# Substitutions in a minibinder modelled against an EthD domain-containing protein

The binder covered a largely helical surface of an EthD domain-containing protein from Mesorhizobium sp. 131-2-1, where nonpolar side chains lay among charged ones and loops formed the rim. The 86-residue minibinder faced this surface with its second and third helices. All structures and changes in binding came from a prediction model, and none was measured.

Target: MAKMLVIYKTPADPEAFDRHYFEVHVPLAKKLPGLRRYDISRRPIIKRSAGEMPYLVGTLYFDSLADMQSAFATEIGIACAADRRILAPGDDDLTMLLFDVDEV

Starting binder: NKKEEEKLFKKILKMLPKLEKLIQKLINEGDKKKYAITLIQLIIFIFIAMKSEDKLELFKIAYSSMKFAESQIKAKIKKEKKKKKQ

The predicted pose of the binder on its target:
């Protein structure tokens, strides 16, 4: 199993962000081939560390990093990545982590 | 829906200069650069959409994304005006 963890900072217009995210981004991402699960953080987020408070944490689940990479090479995947950059235009507007998962 | 595609494409083309003008109103050079990159990414996405079998769906996404970008840039301009007055 692999995860894509996307952590957004607070956008300039949170209401517009939420509207676009749920009306456009989520339905588009649900079309990704091989996507097994997609969940988001419920507000409030409890942060037990220093640093900026995240606004929204999204997690996308795939069977492997290879399946994830294949999904994001498709037309839908390229559209998702483009829309993610629009939601978070700067490199410091989101953190994105891609990794295989071990159960411990 | 070729008629709907053409109508939406015209809306998309109208939005590009609007976004460029808004980006130029920003004072912060870092914000100008990141939204200029956003505009380039939108243009690339539009070209991908033009070649897609799902053209109408991708145009709808592009237009909605442009409206969102417009909202975010306007909010940034507003924040800059507040900082100037402080």
């Amino acid at each position: 199993m692999a995860k894509m963890l996307v952590i957004y900072k607070t956008p300039a217009d949170p209401e517009a962000f939420d509207r676009h995210y749920f009306e456009v981004h989520v339905p588009l991402a649900k079309k990704l081939p091989g996507l097994r699960r997609y969940d988001i953080s419920r507000r409030p987020i409890i942060k037990r560390s220093a640093g900026e408070m995240p606004y929204l944490v999204g997690t996308l689940y795939f069977d492997s990093l290879a399946d994830m990479q294949s999904a994001f090479a498709t037309e839908i995947g390229i559209a998702c990545a483009a829309d993610r950059r629009i939601l978070a235009p700067g490199d410091d507007d989101l953190t994105m982590l891609l990794f295989d998962v071990d159960e411990v | 829906n070729k008629k709907e595609e053409e109508k939406l494409f015209k809306k998309i083309l109208k939005m590009l200069p609007k976004l460029e003008k808004l980006i130029q109103k920003l004072i912060n050079e870092g914000d100008k650069k990141k939204y200029a990159i956003t505009l380039i990414q939108l243009i690339i996405f539009i070209f991908i959409a033009m070649k897609s079998e799902d053209k109408l769906e991708l145009f709808k996404i592009a237009y909605s994304s442009m409206k969102f970008a417009e909202s975010q840039i306007k909010a940034k301009i507003k924040k800059e005006k507040k900082k100037k007055k402080q």

Helix 2 of the binder ran along the target's Ala79, Arg85 and Ile86 to the loop bearing Pro89 and Asp93. Helix 3 crossed the target's Val24, His20 and Phe17 toward Ala12. Each variant was built on and compared with the reference, the best design up to that point, initially the starting binder. All substitutions are in the binder.

## The rim loops and the site around target Phe17

Lys34Ala + Phe45Lys left predicted binding about the same. Ala34 still touched target Pro89 but gave up the lysine's salt bridge to Asp93. Further along helix 2, contact with target Ala79 was replaced by Lys45 lying against Ala82 and pairing with Asp83. One salt bridge may have compensated for the other.

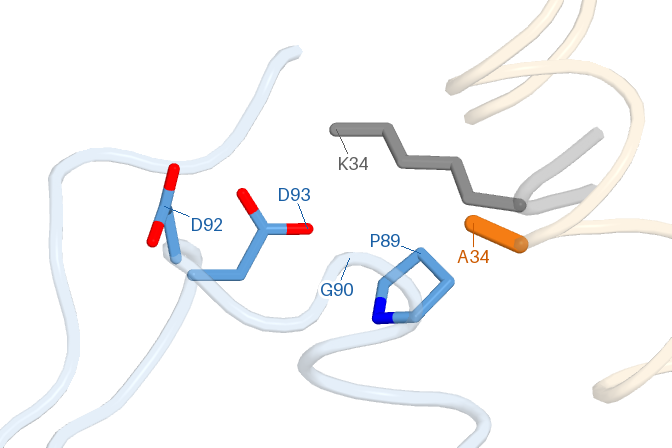
Lys34Ala near target Pro89, Gly90 and Asp93, with the old side chain gray, the new one orange and target residues blue. The close-ups each come from a single predicted structure, whose polar contacts are dashed; the text counts only contacts that most of the models share.

Lys34Glu + Ala75Glu was expected to hurt, and the model could not place the binder reliably. Lys34 had paired with target Asp93, and Ala75 had rested on target Ala12, beside Asp13. Either glutamate could have met repulsion from a nearby aspartate.

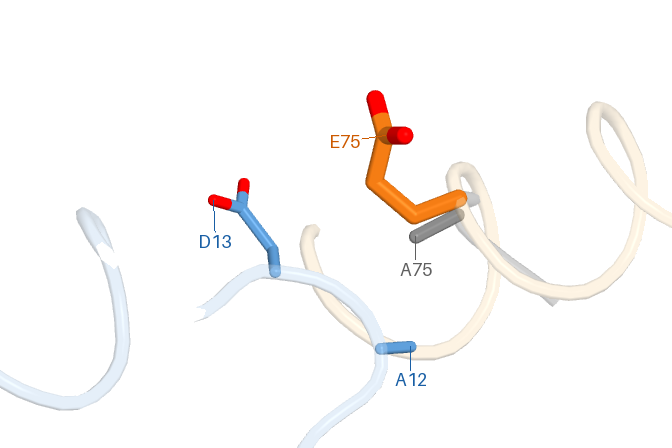
Ala75Glu beside target Ala12 and Asp13.

With Phe68Ile + Ser71Phe, predicted binding was weaker and the docking uncertain. Phe68 in helix 3 had nestled among target Ala16, Phe17, His20, Ile86 and Leu87, a site that the shorter, branched isoleucine may fill poorly. Phe71 also removed the hydroxyl that had bonded to target Asp13.

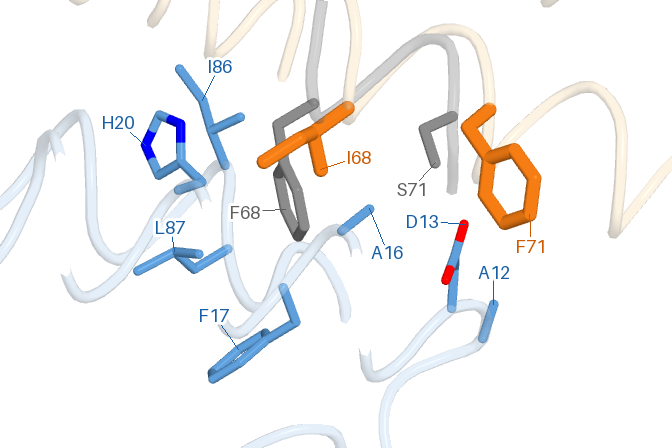
Phe68Ile + Ser71Phe with target Asp13, Ala16, Phe17, His20, Ile86 and Leu87.

Phe45Ile + Phe68Tyr gave much stronger predicted binding and became the reference. Tyr68 kept the ring's contacts and added a hydrogen bond to the backbone of target Leu87. Ile45 lay against target Ala82 and Asp83 instead of Ala79, while binder Gln41 and Ile48 gained contacts and binder Ser52 and Ser71 lost hydrogen bonds. Anchoring the ring through a hydroxyl plausibly helped, but neither substitution was tested alone.

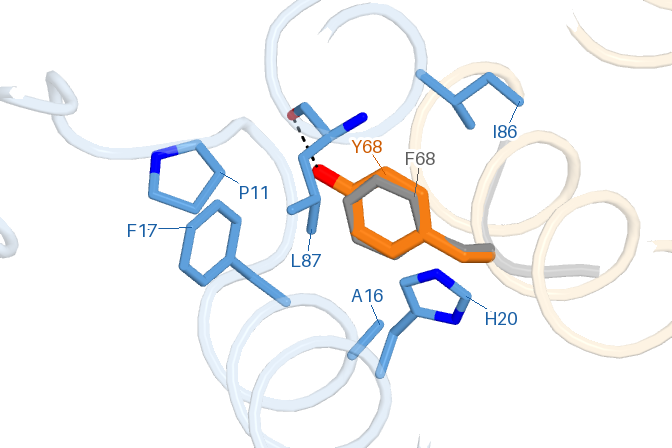
Phe68Tyr among target Ala16, Phe17, His20, Ile86 and Leu87.

## Helix 2 and the surroundings of target Ile86

Gln24Asn + Lys34Ile weakened predicted binding sharply, leaving no dependable model of the complex. Gln24, in helix 1, had made no lasting contact with the target. Isoleucine could not reproduce the salt bridge from Lys34 to target Asp93, and asparagine, a poorer helix former than glutamine, may have added to the cost.

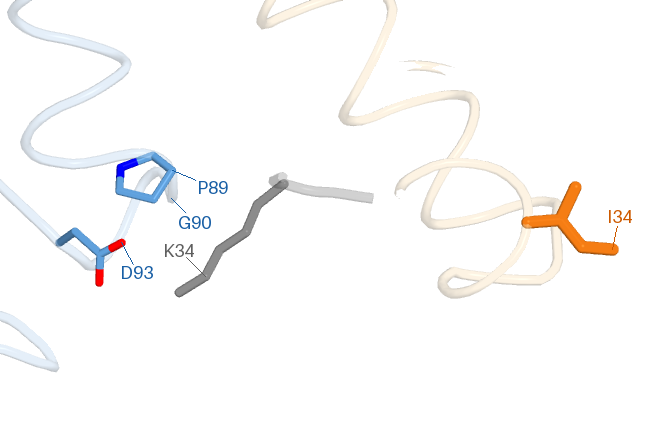
Lys34Ile overlaid on the reference pose, near target Pro89, Gly90 and Asp93.

Tyr35Asn + Gln41Leu was expected to hurt considerably. Asn35 lost the tyrosine's contact with target Pro89, and the neighbouring Lys34 lost its salt bridge. Leu41 touched target Ala82, Arg85 and Ile86 as glutamine had, so a loosened hold on the loop is one plausible cause.

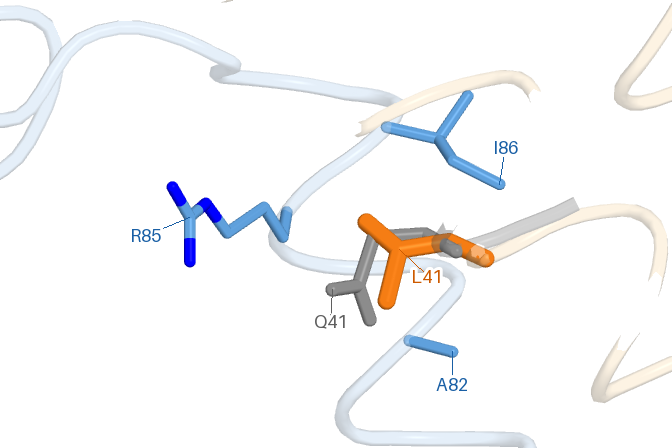
Gln41Leu against target Ala82, Arg85 and Ile86.

Predicted binding was also much weaker for Gln41Lys + Ser65Pro. Lys41 kept the same neighbours but brought a positive charge toward target Arg85. Pro65 touched target His20 and Ile86 without the serine's hydrogen bond to Asp83, and a proline in the middle of helix 3 could disturb its backbone.

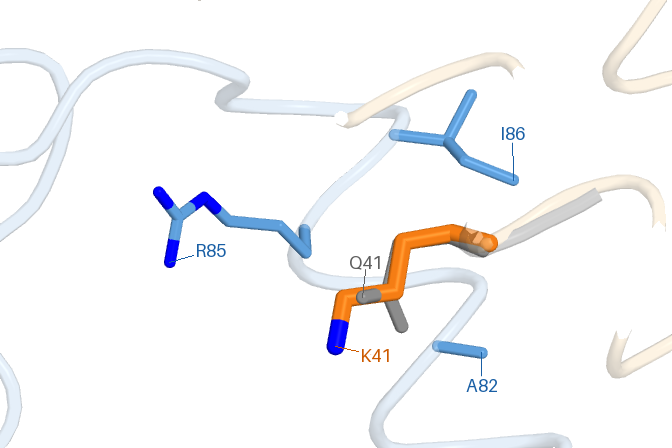
Gln41Lys beside target Ala82, Arg85 and Ile86.

Leu42Lys + Ala69Glu produced a large drop in predicted binding. Lys42 still reached target Ile86, placing a charged residue where leucine had offered a hydrophobic match. Position 69 made no persistent target contact before or after, but binder Ser65 lost its bond to target Asp83.

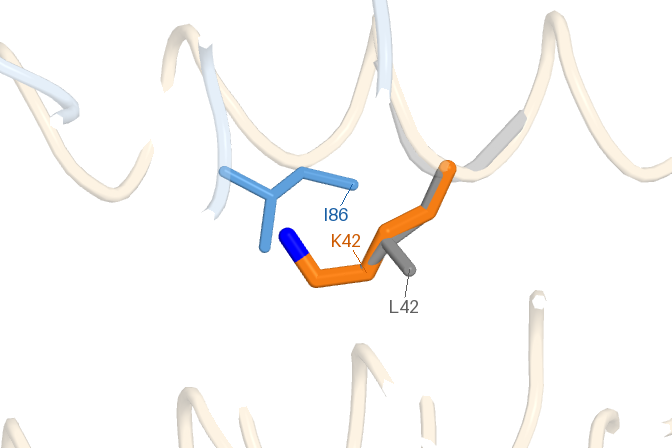
Leu42Lys next to target Ile86.

## The two ends of the interface and the Ser65 site

For Lys34His + Ser71Arg, predicted binding was far weaker. His34 disengaged from the target's Pro89 loop, forfeiting the salt bridge to Asp93. Where serine had only grazed target Asp13 and Ala16, Arg71 lay against both and paired with Asp13. It also approached target Arg19, and that repulsion may have offset the new pairing.

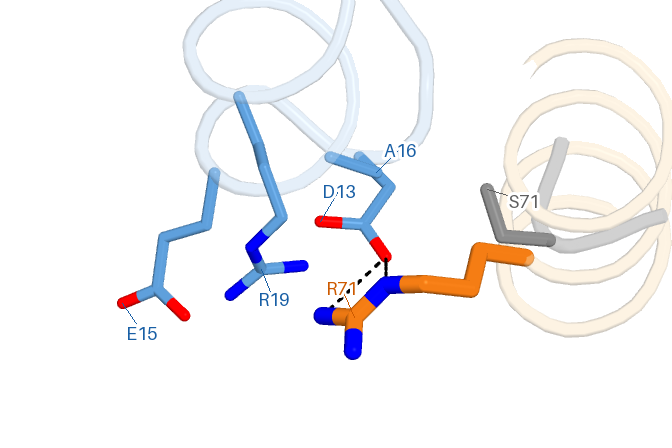
Ser71Arg near target Asp13, Ala16 and Arg19.

Lys34Glu + Ile45Lys was expected to hurt badly, and the binder's position became uncertain. Glu34 reversed the charge facing target Asp93, while Lys45 replaced a nonpolar side chain against target Ala82 and Asp83. Lys45 had been tolerated in an earlier background, which casts more suspicion on the charge reversal.

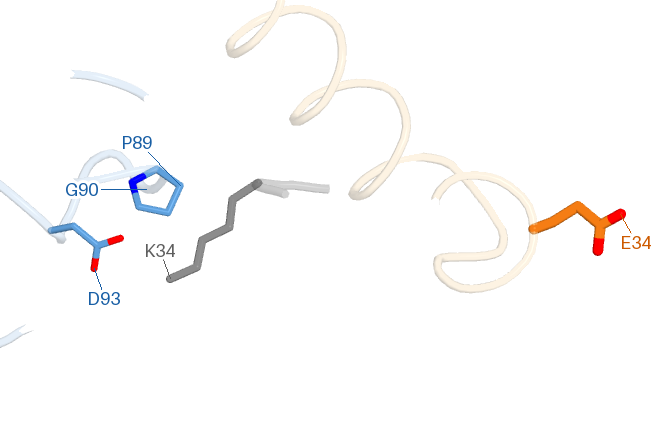
Lys34Glu superimposed on the reference pose, with target Pro89, Gly90 and Asp93.

Lys34His + Ser65His greatly weakened predicted binding, again without a trustworthy placement. Mostly uncharged at neutral pH, histidine is a poor stand-in for the lysine that paired with target Asp93. At position 65, its ring may have been too bulky for the space serine occupied beside target Asp83 and Ile86.

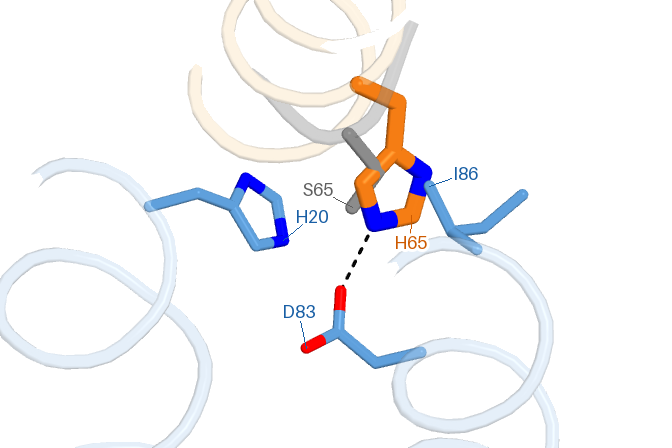
Ser65His with target His20, Asp83 and Ile86.

Ser64Leu + Ala75Met made no appreciable difference to predicted binding and was not retained. Leu64 rested on target Val24, which serine had only brushed, and Met75 extended the alanine's contact with target Ala12 to Asp13. Both helix 3 positions appeared to have room for larger side chains, without evident benefit.

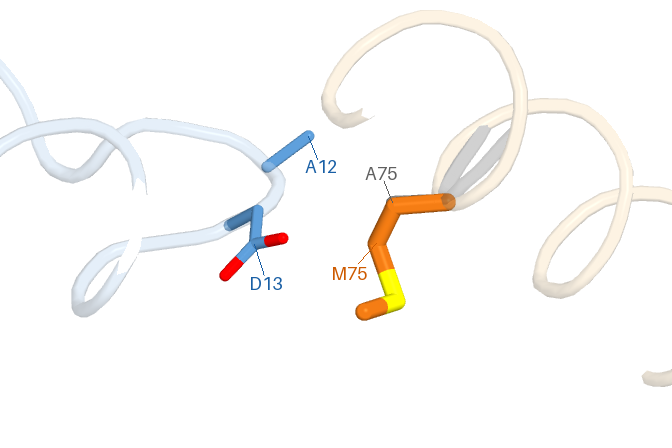
Ala75Met alongside target Ala12 and Asp13.

Ile45Met + Ser65Asn was expected to hurt substantially. Asn65 kept the hydrogen bond to target Asp83 and added one to His20. However, Met45 lost touch with target Asp83, binder Gln41 with target Ile86, and binder Ile48 with target Ala79. The looser fit of helix 2 may have outweighed the added bonding.

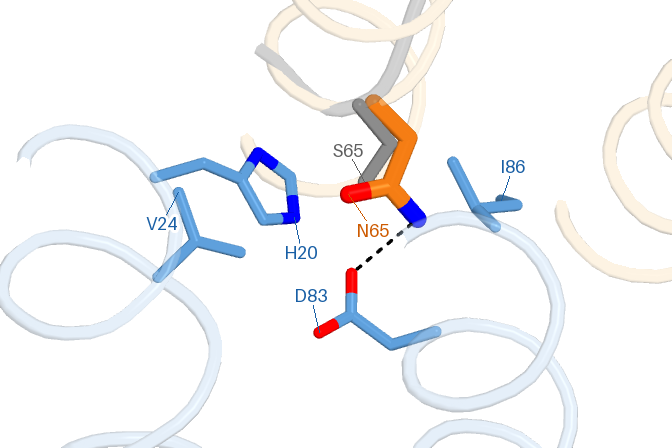
Ser65Asn among target His20, Val24, Asp83 and Ile86.

## The central patch and its margins

Predicted binding was weaker with Leu42Tyr + Lys76Val. Tyr42 stayed against target Ile86, and Val76, like the lysine, only skimmed target Ala12. Binder Ile45 lost contact with target Asp83 while binder Thr38 gained one with target Pro89, small shifts that did not clearly explain the result.

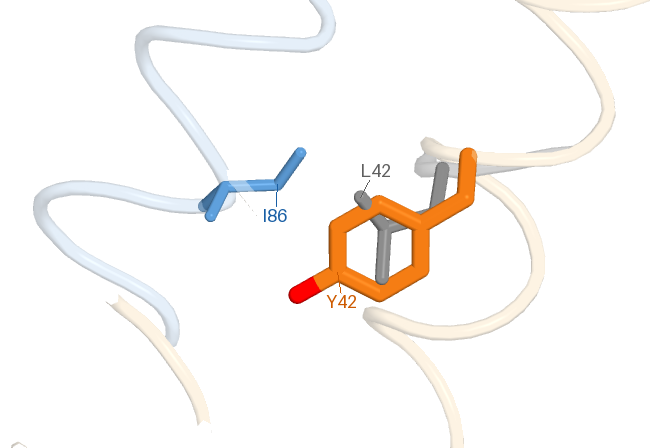
Leu42Tyr against target Ile86.

Gln41Asp + Ala62Leu left predicted binding much weaker and the arrangement of the complex unresolved. Aspartate is shorter than glutamine and less suited to a helix, so it may have failed to span target Ala82, Arg85 and Ile86. Ala62 had no stable target contact, but leucine there could have crowded the binder's own helices.

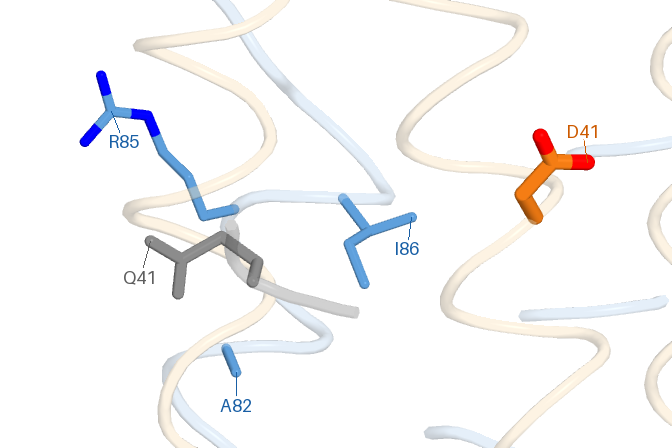
Gln41Asp laid onto the reference pose, beside target Ala82, Arg85 and Ile86.

Lys34Leu + Tyr68His was expected to hurt severely, and no reliable docking emerged. Leu34 had no charge to offer target Asp93. The smaller, more polar His68 probably could not both fill the site by target Phe17 and reach the Leu87 backbone as tyrosine had.

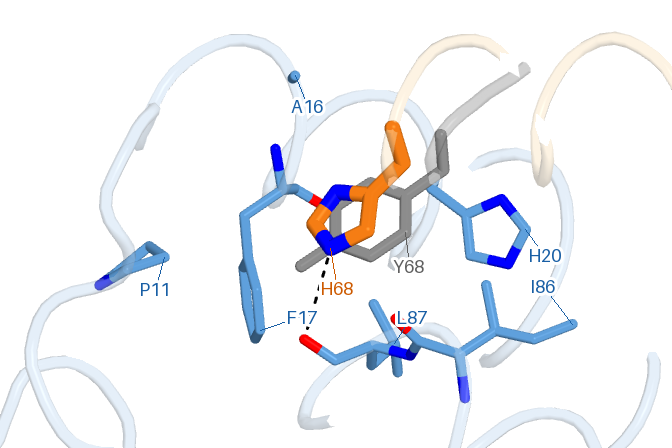
Tyr68His with target Ala16, Phe17, His20, Ile86 and Leu87.

Ile48Val + Ser64Ala strengthened predicted binding, and this variant became the reference. Val48 in helix 2 kept contact with target Ile78 and exchanged Ala79 for Glu75. Ala64, a better helix former than serine, settled against target Val24. Leu64 had also reached Val24 without a gain, so that contact alone may not account for the improvement.

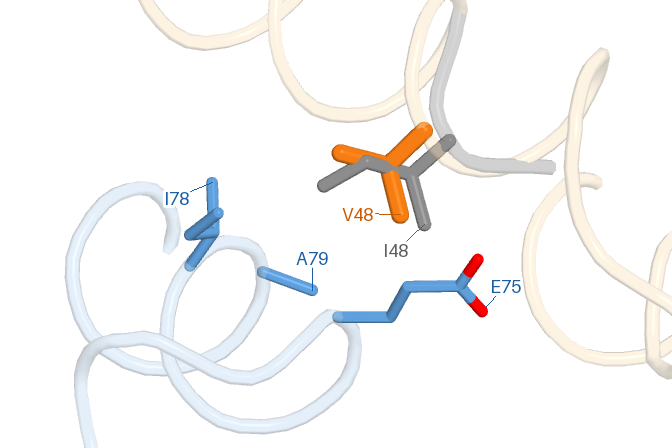
Ile48Val near target Glu75, Ile78 and Ala79.

Asn1Ser + Glu57Met left predicted binding essentially unchanged and was not carried forward. The binder's first residue made no sustained target contact in either form. Met57 in helix 3 lay against target Lys31, where the reference's glutamate had held no lasting contact, but this peripheral addition seemed to matter little.

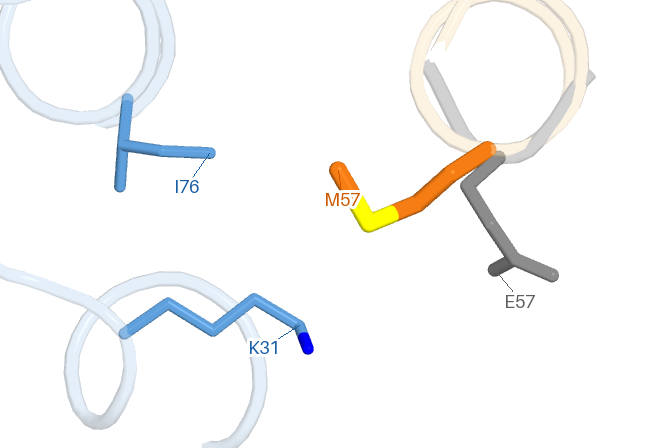
Glu57Met near target Lys31 and Ile76.

## The resulting interface

The best design carried Phe45Ile + Ile48Val + Ser64Ala + Phe68Tyr. Its interface was modelled with confidence, and its predicted binding was much stronger than that of the starting binder.

Final binder: NKKEEEKLFKKILKMLPKLEKLIQKLINEGDKKKYAITLIQLIIIIFVAMKSEDKLELFKIAYASMKYAESQIKAKIKKEKKKKKQ

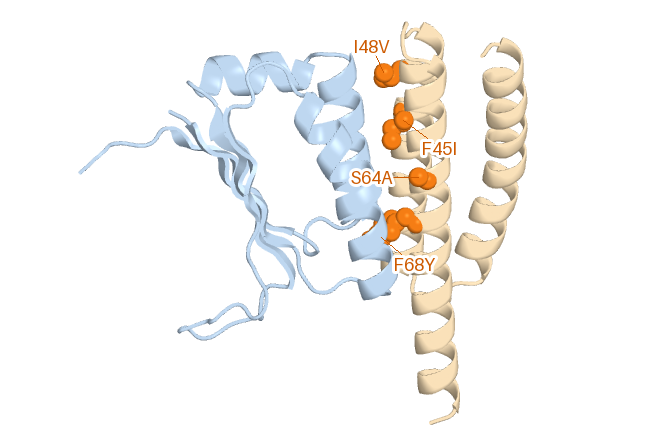
The final complex, with the target pale blue, the binder pale orange and side chains that differ from the start shown as orange spheres.

Because substitutions came in pairs, preferences at single positions remain inferences. On helix 3, the predictions favored tyrosine at 68, filling the site around target Phe17 and bonding to the Leu87 backbone. They also favored a small serine at 65 facing target Asp83, and alanine at 64 against target Val24. Binder Ile61 on target Val24 and Leu28, and binder Gln72 bonded to the target's Ala12 and Asp13 backbone, contributed contacts but were never varied.

On helix 2, the predictions favored lysine at 34 opposite target Asp93, tyrosine at 35 on target Pro89, and a neutral glutamine at 41 beside target Arg85. Aliphatic side chains suited the remaining sites: Leu42 on target Ile86, Ile45 on target Ala82 and Val48 on target Ile78.

The predictions argued against acidic residues facing the target's aspartate-bearing loops, lysine at 41 or 42, proline or larger side chains at 65, and smaller ones at 68. Replacing Lys34 was tolerated only in the variant that gained a salt bridge through Lys45, and extra contacts at the margins brought no predicted gain.